User: The target is a CHRD domain-containing protein from Paenibacillaceae, possibly just one domain of it: MPSVNTYARGIAFFLFKRWNHHLKLKFFVKVEDTRNVTKIDLHLGQRGHNGPVIATLFRASGTGISVDRGFVKGVMKKGDLQGPIRGLSLRFLLREIKNHNVYVNVHTTEHPKGEIRGQIKKFKRHHS

The starting design is a 74-residue minibinder: SEEEEAEVERIKARIRRREAKLSPPTEEELAALEDFLEDLSGPTYVFAMAANIPALEKELDELAEEDEDEEEEE

This is the structural model for those sequences.
């Protein structure tokens, strides 16, 4: 993982939903203060470690897009998994997320290996 | 149930707050977020990520640690 100086920031939310006995993952990703975003990927890896791409949430067509502020949303199915978990069910992705072993990486033209990244964490539903 | 619906609305409110913390949403962005939230129903697994926002990263770490004490199996 290259260390880069950037003002870029990101936030994302992920919802696992069962539809007709199939698990699907809905996602919403917001990114700001970056240029020429080329890809937004999921990777296997613990915090502080690099690992292989396991899914692509966004891929720019052509030369990439400049964003001062932008978002992507979509639905991921088992067929969208790649790399070491290609061909496995989304339950394997869910397990890896629960084990703190998945991060989001935002790639740009200037930082093709990634400009910002963040570990995916369970979002608590109860508070008092 | 009414309790489950209230919990869902609290989760949605938390998501809206965190998304707006990055920057105020545009009208298009808000519509997209609300469409995403429509599929949140009942107690479900929701995950989040924050990148290059240290205060939010810490908040998410603390929330995840609290969740580990709950009686969830499999």
């Amino acid at each position: 993982m290259p260390s880069v100086n950037t003002y870029a920031r990101g936030i994302a939310f992920f919802l696992f939903k069962r539809w007709n006995h199939h698990l699907k993952l809905k996602f919403f990703v917001k990114v700001e203060d970056t240029r020429n975003v080329t890809k937004i990927d999921l990777h296997l890896g613990q915090r502080g470690h690099n690992g292989p791409v396991i899914a692509t949430l966004f891929r720019a067509s052509g030369t990439g897009i400049s964003v001062d502020r932008g978002f992507v949303k979509g639905v991921m199915k088992k067929g969208d998994l790649q790399g070491p978990i290609r061909g496995l069910s989304l339950r394997f992705l869910l397990r890896e997320i629960k084990n703190h072993n998945v991060y989001v990486n935002v790639h740009t033209t200037e930082h093709p290996k990634g400009e910002i990244r963040g570990q995916i964490k369970k979002f608590k539903r109860h508070h008092s | 149930s009414e309790e489950e619906e209230a919990e869902v609305e609290r989760i949605k409110a938390r998501i809206r707050r965190r998304e707006a913390k990055l920057s105020p949403p545009t009208e298009e962005e808000l519509a997209a977020l609300e469409d995403f939230l429509e599929d949140l129903s009942g107690p479900t697994y929701v995950f989040a990520m924050a990148a290059n926002i240290p205060a939010l990263e810490k908040e998410l770490d603390e929330l995840a640690e609290e969740d580990e004490d709950e009686e969830e199996e499999e």

Where does it sit?

Model: The binder's strand pairs with the target's backbone along Gly10 to Phe16 and at Lys121 and Phe123. Its first two helices cover a sheet face bearing target Phe13, Phe28 and Lys30, while its first and third helices meet target Phe123. All structures and binding effects here are model predictions, so experiments could show something different.

User: The starting design is our incumbent. What does R14L/L22G/E74A do?

Model: Binder Arg14 touches target Phe123, binder Leu22 rests on target Arg9 to Ile11, Lys30 and Glu32, and binder Glu74 has no steady partner. The step is predicted to be very harmful. Leu14 keeps its contact, but Gly22 only grazes target Arg9 and Glu32. Glycine probably costs both packing and helix stability, though its effect is not isolated.

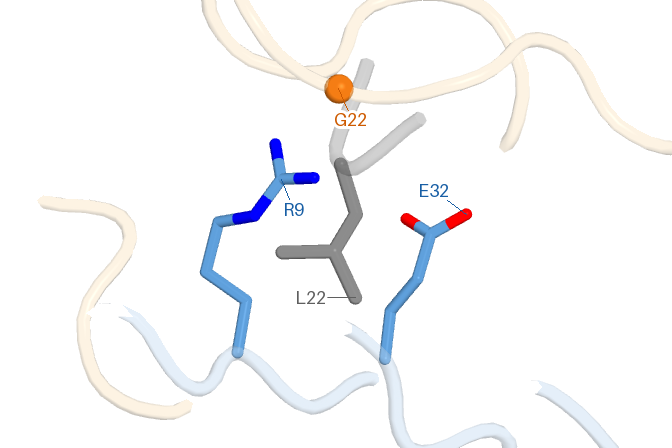
L22G near target Arg9 and Glu32, with the old binder laid onto the new pose, the old side chain gray, the new residue orange and target residues blue. The close-ups each come from a single predicted structure, whose polar contacts are dashed; the text counts only contacts that most of the models share.

User: What about E7D/F36M/V46I?

Model: Binder Glu7 brushes target Arg125, binder Phe36 spans target Phe13 to Leu15 and Lys26 to Phe28, and binder Val46 pairs with target Phe123. These mutations are expected to reduce affinity. Asp7 reaches target His126 and Ile46 adds target Lys124, but Met36 misses target Phe14 and Leu15. A broad ring may cover this sheet better than a flexible chain.

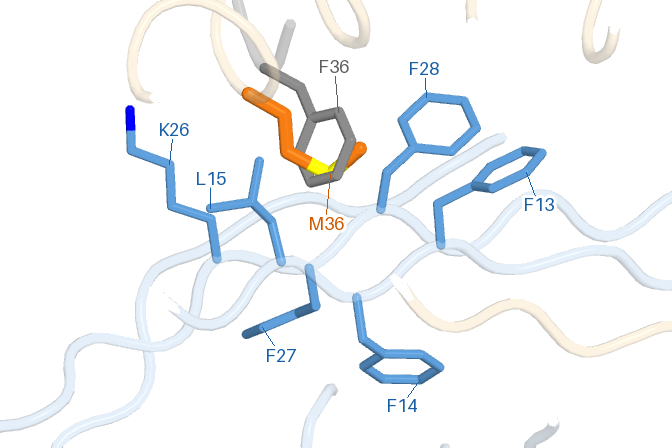
F36M against target Phe13 to Leu15 and Lys26 to Phe28.

User: And L33D/D67N/E72D?

Model: Binder Leu33 lies on target Phe28, binder Asp67 touches target Lys122, and binder Glu72 has no lasting contact. The calculation strongly disfavors this step. The pose shifts, Asp33 meets target Lys73, and binder Ile15 leaves target Phe13 and Phe123. Asn67 keeps its partner and Asp72 gains a salt bridge to target Lys98. Putting a charge into an aromatic patch is the likely problem.

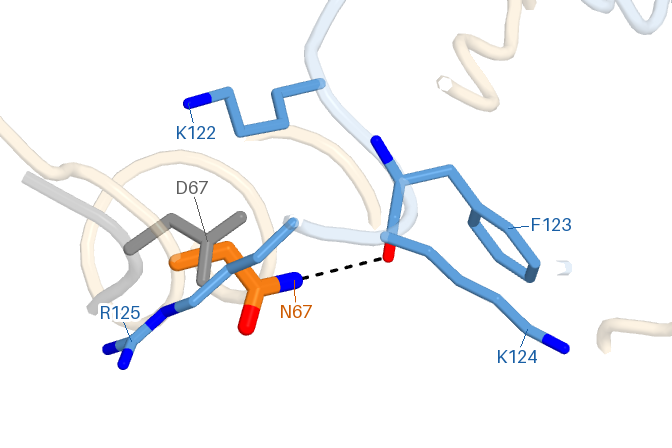
D67N beside target Lys122 to Arg125.

User: How does L22N/P43Q/F47G fare?

Model: Binder Leu22 covers the patch around target Ile11, and binder Pro43 has no steady partner. Binder Phe47 nestles among target Phe16, Leu94, Ile97 and Ile120. A large loss of affinity is expected. In a shifted pose, Asn22 hydrogen-bonds to target Glu32, while Gln43 and Gly47 make backbone bonds to target Phe16 and Ala12. These polar links apparently cannot replace the lost hydrophobic packing.

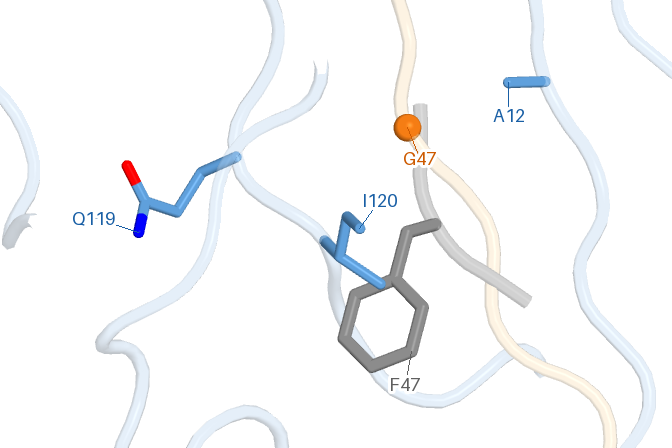
F47G near target Ala12, Gln119 and Ile120, with the old binder laid onto the new pose.

User: What happens with S23M/L63V/E70K?

Model: Binder Ser23 hydrogen-bonds to target Lys30 and Glu32, binder Leu63 touches target Phe123, and binder Glu70 makes no steady contact. This is predicted to be harmful. Met23 lies against target Ile11, Lys30 and Glu32 but retains only the backbone bond, and Val63 leaves target Phe123. Losing either the hydroxyl or the leucine's reach could be responsible.

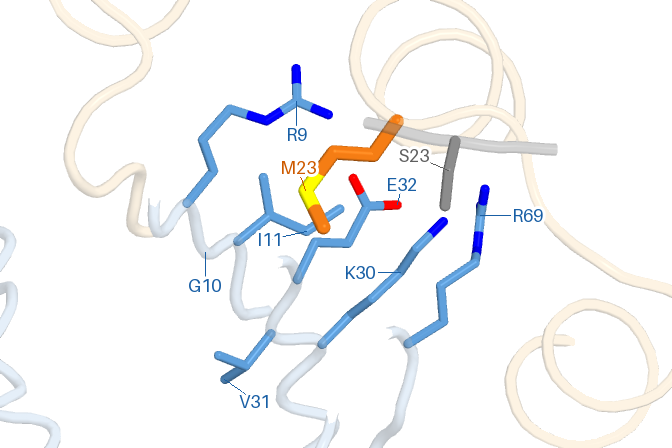
S23M near target Ile11, Lys30 and Glu32.

User: What of I15R/L33M/V46I?

Model: Binder Ile15 contacts target Phe13 and Phe123, binder Leu33 contacts target Phe28, and binder Val46 sits on target Phe123. The step is heavily disfavored by the calculation. Met33 adds target Phe13 and Ile46 adds target Leu15 and Arg125, yet Arg15 finds no stable partner. A charged side chain probably fits poorly between the aromatic rings, loosening the first helix's hold.

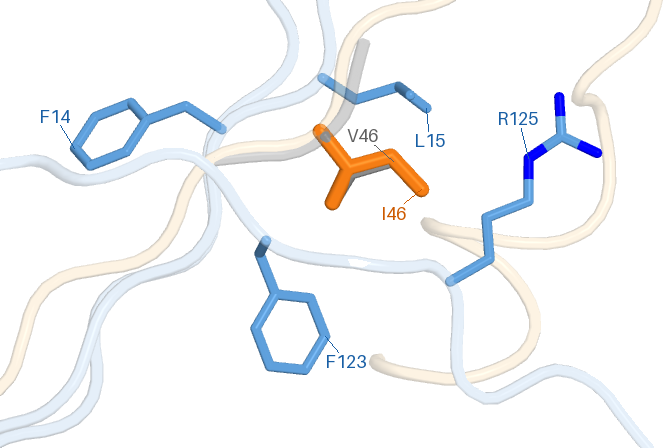
V46I among target Phe14, Leu15, Phe123 and Arg125.

User: And T44K/F47M/A51Y?

Model: Binder Thr44 skims target Leu15, Phe16 and Arg125, binder Phe47 fills the pocket by target Leu94, and binder Ala51 tucks against target Ile116 and Arg117. The mutations are expected to reduce affinity sharply. The pose changes, with Met47 now on target Leu15 and Phe123, Tyr51 on target Ile11, and Lys44 still peripheral. Removing one ring or crowding in another may push the strand out of register.

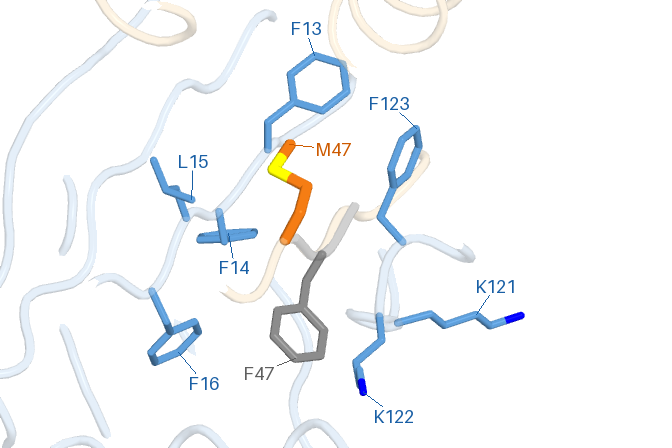
F47M with target Phe13 to Phe16 and Lys121 to Phe123.

User: What does E19R/L22I/M49L give?

Model: Binder Glu19 forms a salt bridge with target Lys30, which binder Leu22 also touches. Binder Met49 reaches among target Ala12, Val104 and Ile120. The combination is predicted to be very harmful. The binder can no longer be placed reliably, so contacts offer no explanation. Repulsion from target Lys30 and awkward side-chain branching are only possibilities.

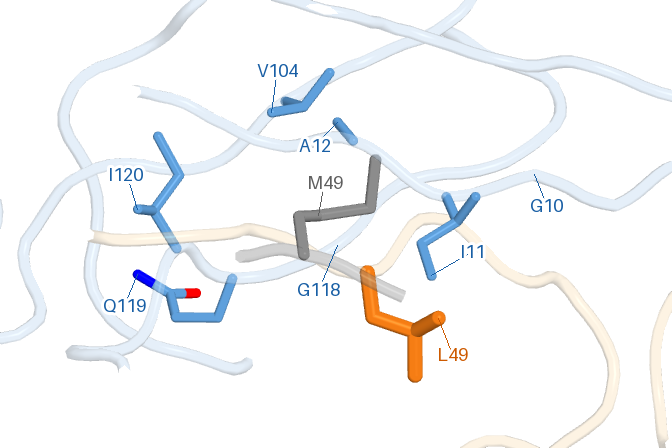
M49L with target Ala12, Val104 and Gly118 to Ile120.

User: How about P24A/D35S/L63D?

Model: Binder Pro24 bonds through its backbone to target Arg69, binder Asp35 forms a salt bridge with target Lys73, and binder Leu63 touches target Phe123. The step is predicted to be harmless but no gain, so the incumbent stays. Ala24 and Ser35 keep their backbone bonds, the bridge disappears, and Asp63 hardly reaches target Phe123. These side chains seem dispensable, although a new bridge from binder Glu29 to target Arg69 may compensate.

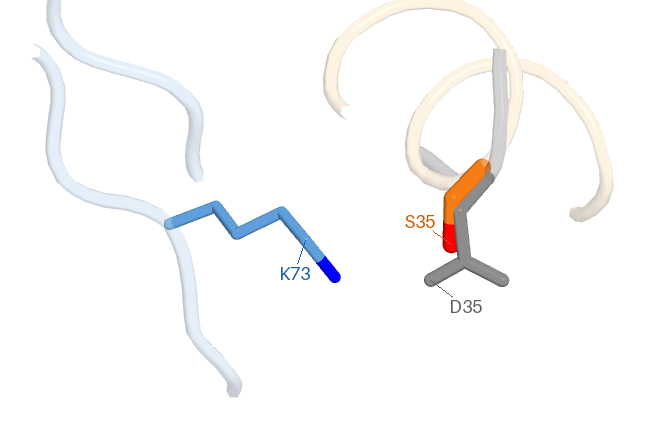
D35S beside target Lys73.

User: What follows from I11Q/S23Q/V46W?

Model: Binder Ile11 and Val46 both lean on target Phe123, and binder Ser23 bonds to target Lys30 and Glu32. The calculation disfavors this set. Gln11 moves to target Lys124, Trp46 keeps its backbone pairing but lies on target Leu15, and Gln23 adds a bond to target Arg69. Thinner packing around target Phe123 may outweigh the gains.

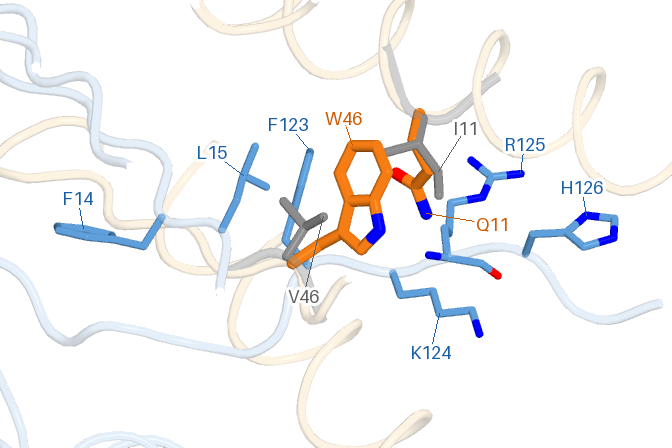
V46W and I11Q near target Leu15, Phe123 and Lys124.

User: And L22A/S23V/D67T?

Model: Binder Leu22 and Ser23 share target Lys30 and Glu32, while binder Asp67 meets target Lys122. Affinity is expected to fall steeply. Ala22 and Thr67 make only glancing contacts, and Val23 touches target Glu32 without hydrogen bonding. Alanine suits helices, so if binder position 22 is responsible, missing bulk is the likelier cause.

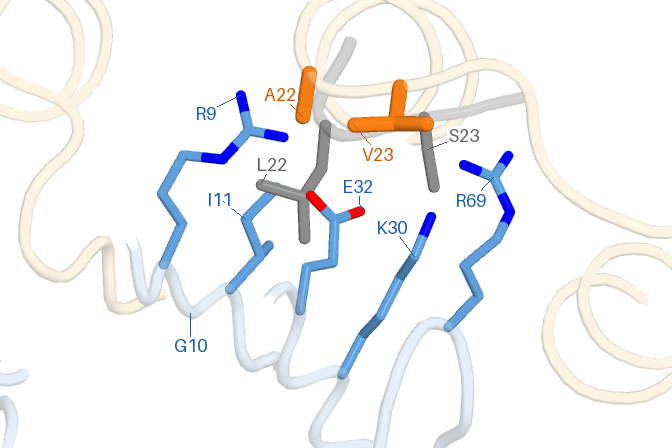
L22A and S23V near target Arg9, Ile11, Lys30 and Glu32.

User: What about R18L/Y45I/E65D?

Model: Binder Arg18 touches target Phe123, binder Tyr45 pairs with target Phe16 and hydrogen-bonds to target Lys98, and binder Glu65 has no steady partner. This step is predicted to be helpful and becomes the incumbent. Leu18 contacts both target Phe13 and Phe123, while Ile45 keeps the pairing and trades target Lys98 for Leu94. Asp65 stays unengaged. Better hydrophobic matching probably helps, though no single mutation can take the credit.

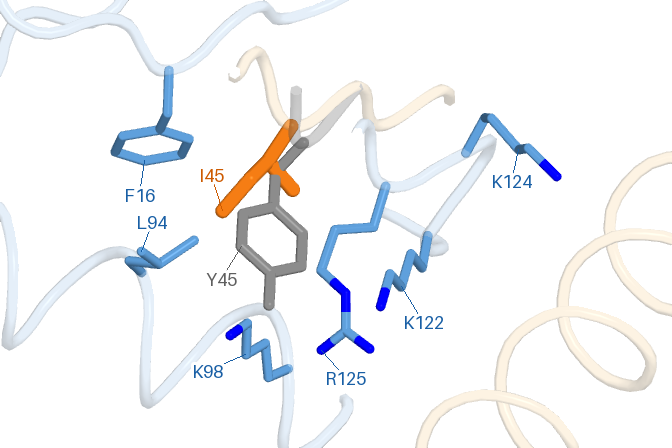
Y45I near target Phe16, Leu94 and Lys98.

User: On that incumbent, what does L22F/L30A/T44S do?

Model: Binder Leu22 now touches target Arg9, Ile11, Lys30 and Glu32, binder Leu30 has no stable contact, and binder Thr44 meets target Leu15 and His126. The mutations are expected to enhance affinity, and all are carried forward. Phe22 keeps leucine's partners and also covers target Gly10, while Ala30 stays unengaged and Ser44 makes only light contact. The ring plausibly fills this patch more fully, resting on the nonpolar stems of the charged side chains.

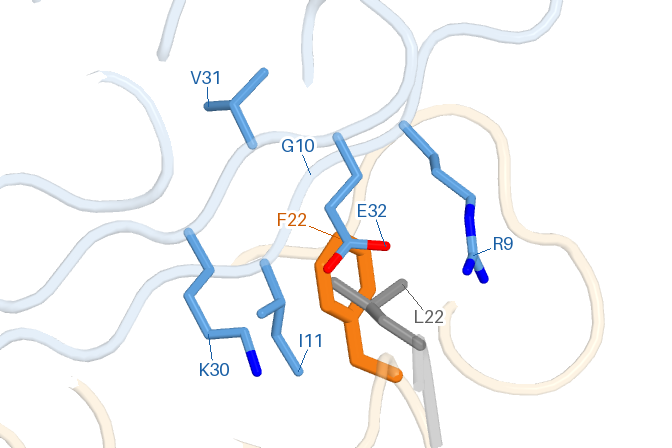
L22F against target Arg9 to Ile11 and Lys30 to Glu32.

User: And F22L/L60Y/E71Q?

Model: Binder Phe22 covers that patch, binder Leu60 touches target Phe123, and binder Glu71 forms salt bridges with target Lys122 and Arg125. The step is disfavored by the calculation. Leu22 gives up target Gly10, Tyr60 moves to target Lys121, and Gln71 loses the bridges. This fits a preference for phenylalanine at binder position 22, but the other losses could matter as much.

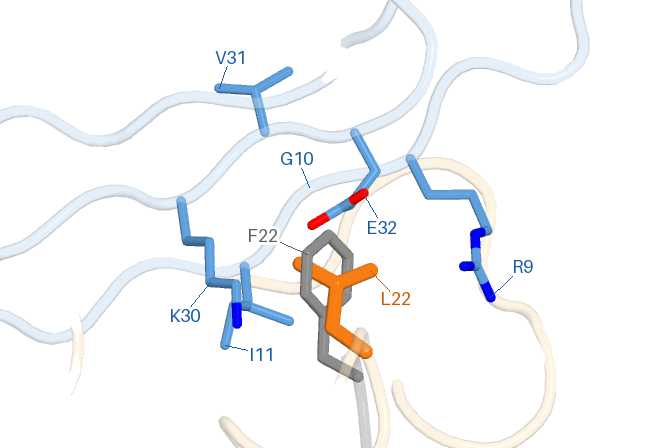
F22L beside target Arg9 to Ile11 and Lys30 to Glu32.

User: How does L18K/E19I/A51S compare?

Model: Binder Leu18 spans target Phe13 and Phe123, binder Glu19 pairs with target Lys30, and binder Ala51 meets target Ile116 and Arg117. The predicted effect is neutral, leaving the incumbent in place. Lys18 retains only target Phe13, Ile19 lies against target Phe13, Phe28 and Lys30, and Ser51 bonds to the backbone of target Arg117. New packing may offset the lost salt bridge, and serine seems small enough to fit.

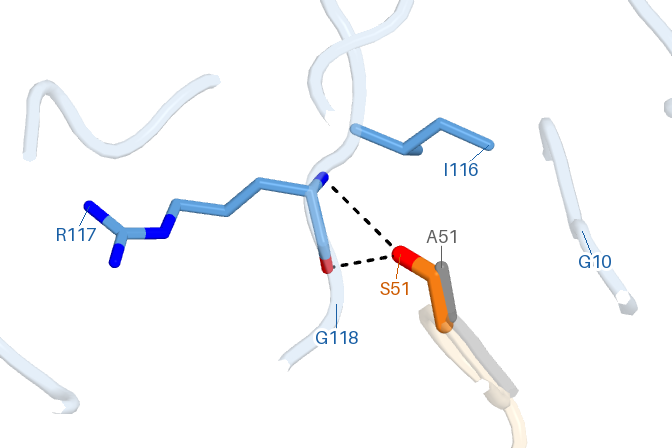
A51S near target Gly10, Ile116 and Arg117.

User: What about E7D/E19L/N52G?

Model: Binder Glu7 touches target His126, binder Glu19 bridges to target Lys30, and binder Asn52 bonds to the backbone of target Thr6 and Ala8. Affinity is expected to stay about the same, and the incumbent remains. Asp7 and Gly52 keep only faint contacts, while Leu19 settles on target Phe28. Again, nonpolar packing may substitute for the charge pair.

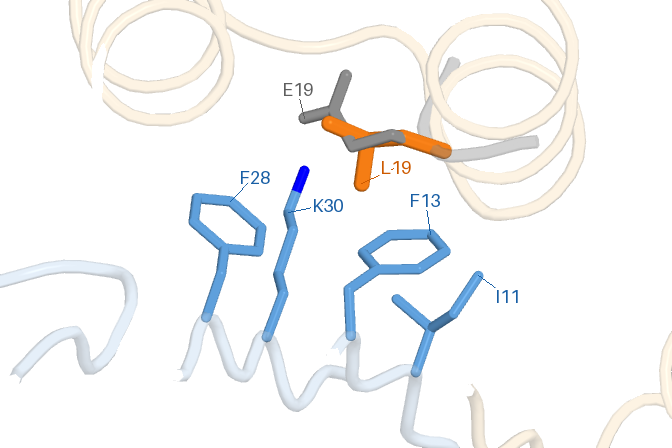
E19L among target Ile11, Phe13, Phe28 and Lys30.

User: Which design comes out best overall?

Model: The one carrying R18L/L22F/L30A/T44S/Y45I/E65D, which has a confidently modelled interface and is predicted to bind better than the start: SEEEEAEVERIKARIRRLEAKFSPPTEEEAAALEDFLEDLSGPSIVFAMAANIPALEKELDELADEDEDEEEEE

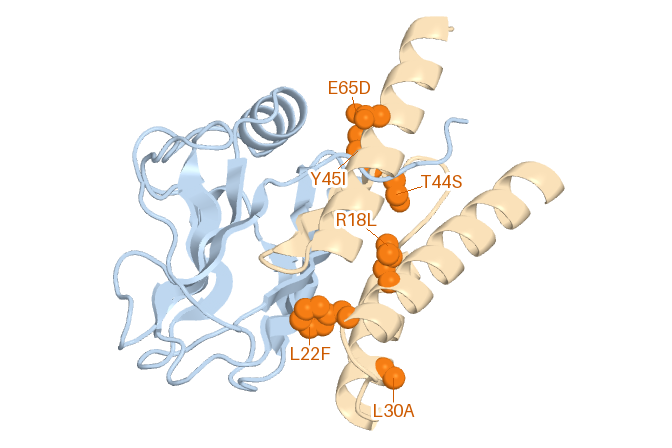
The final complex, with the target pale blue, the binder pale orange and side chains that differ from the start as orange spheres.

User: What does this target want from a binder?

Model: The predictions favor a paired strand flanked by hydrophobic packing, though every step combines mutations, so individual preferences are inferred. On the binder's strand, they favor Phe47 in the pocket by target Leu94 and Ile97, Met49 reaching target Val104, Ile45, Val46 and a small residue at position 51. On its helices, they favor Phe22 over target Gly10 and Ile11, Phe36 and Leu33 by target Phe28, and aliphatic residues at 11, 15 and 18 around target Phe123. Binder Ser23 supplies hydrogen bonds, and acidic residues on the third helix complement target Lys122, Lys124 and Arg125.

Binder positions 19, 24, 35 and 52 appear tolerant. The calculation disfavors steps that shrink binder residue 22, remove the ring at 36 or 47, replace Ser23, or put a charge at 15 or 33, even when new contacts appear elsewhere.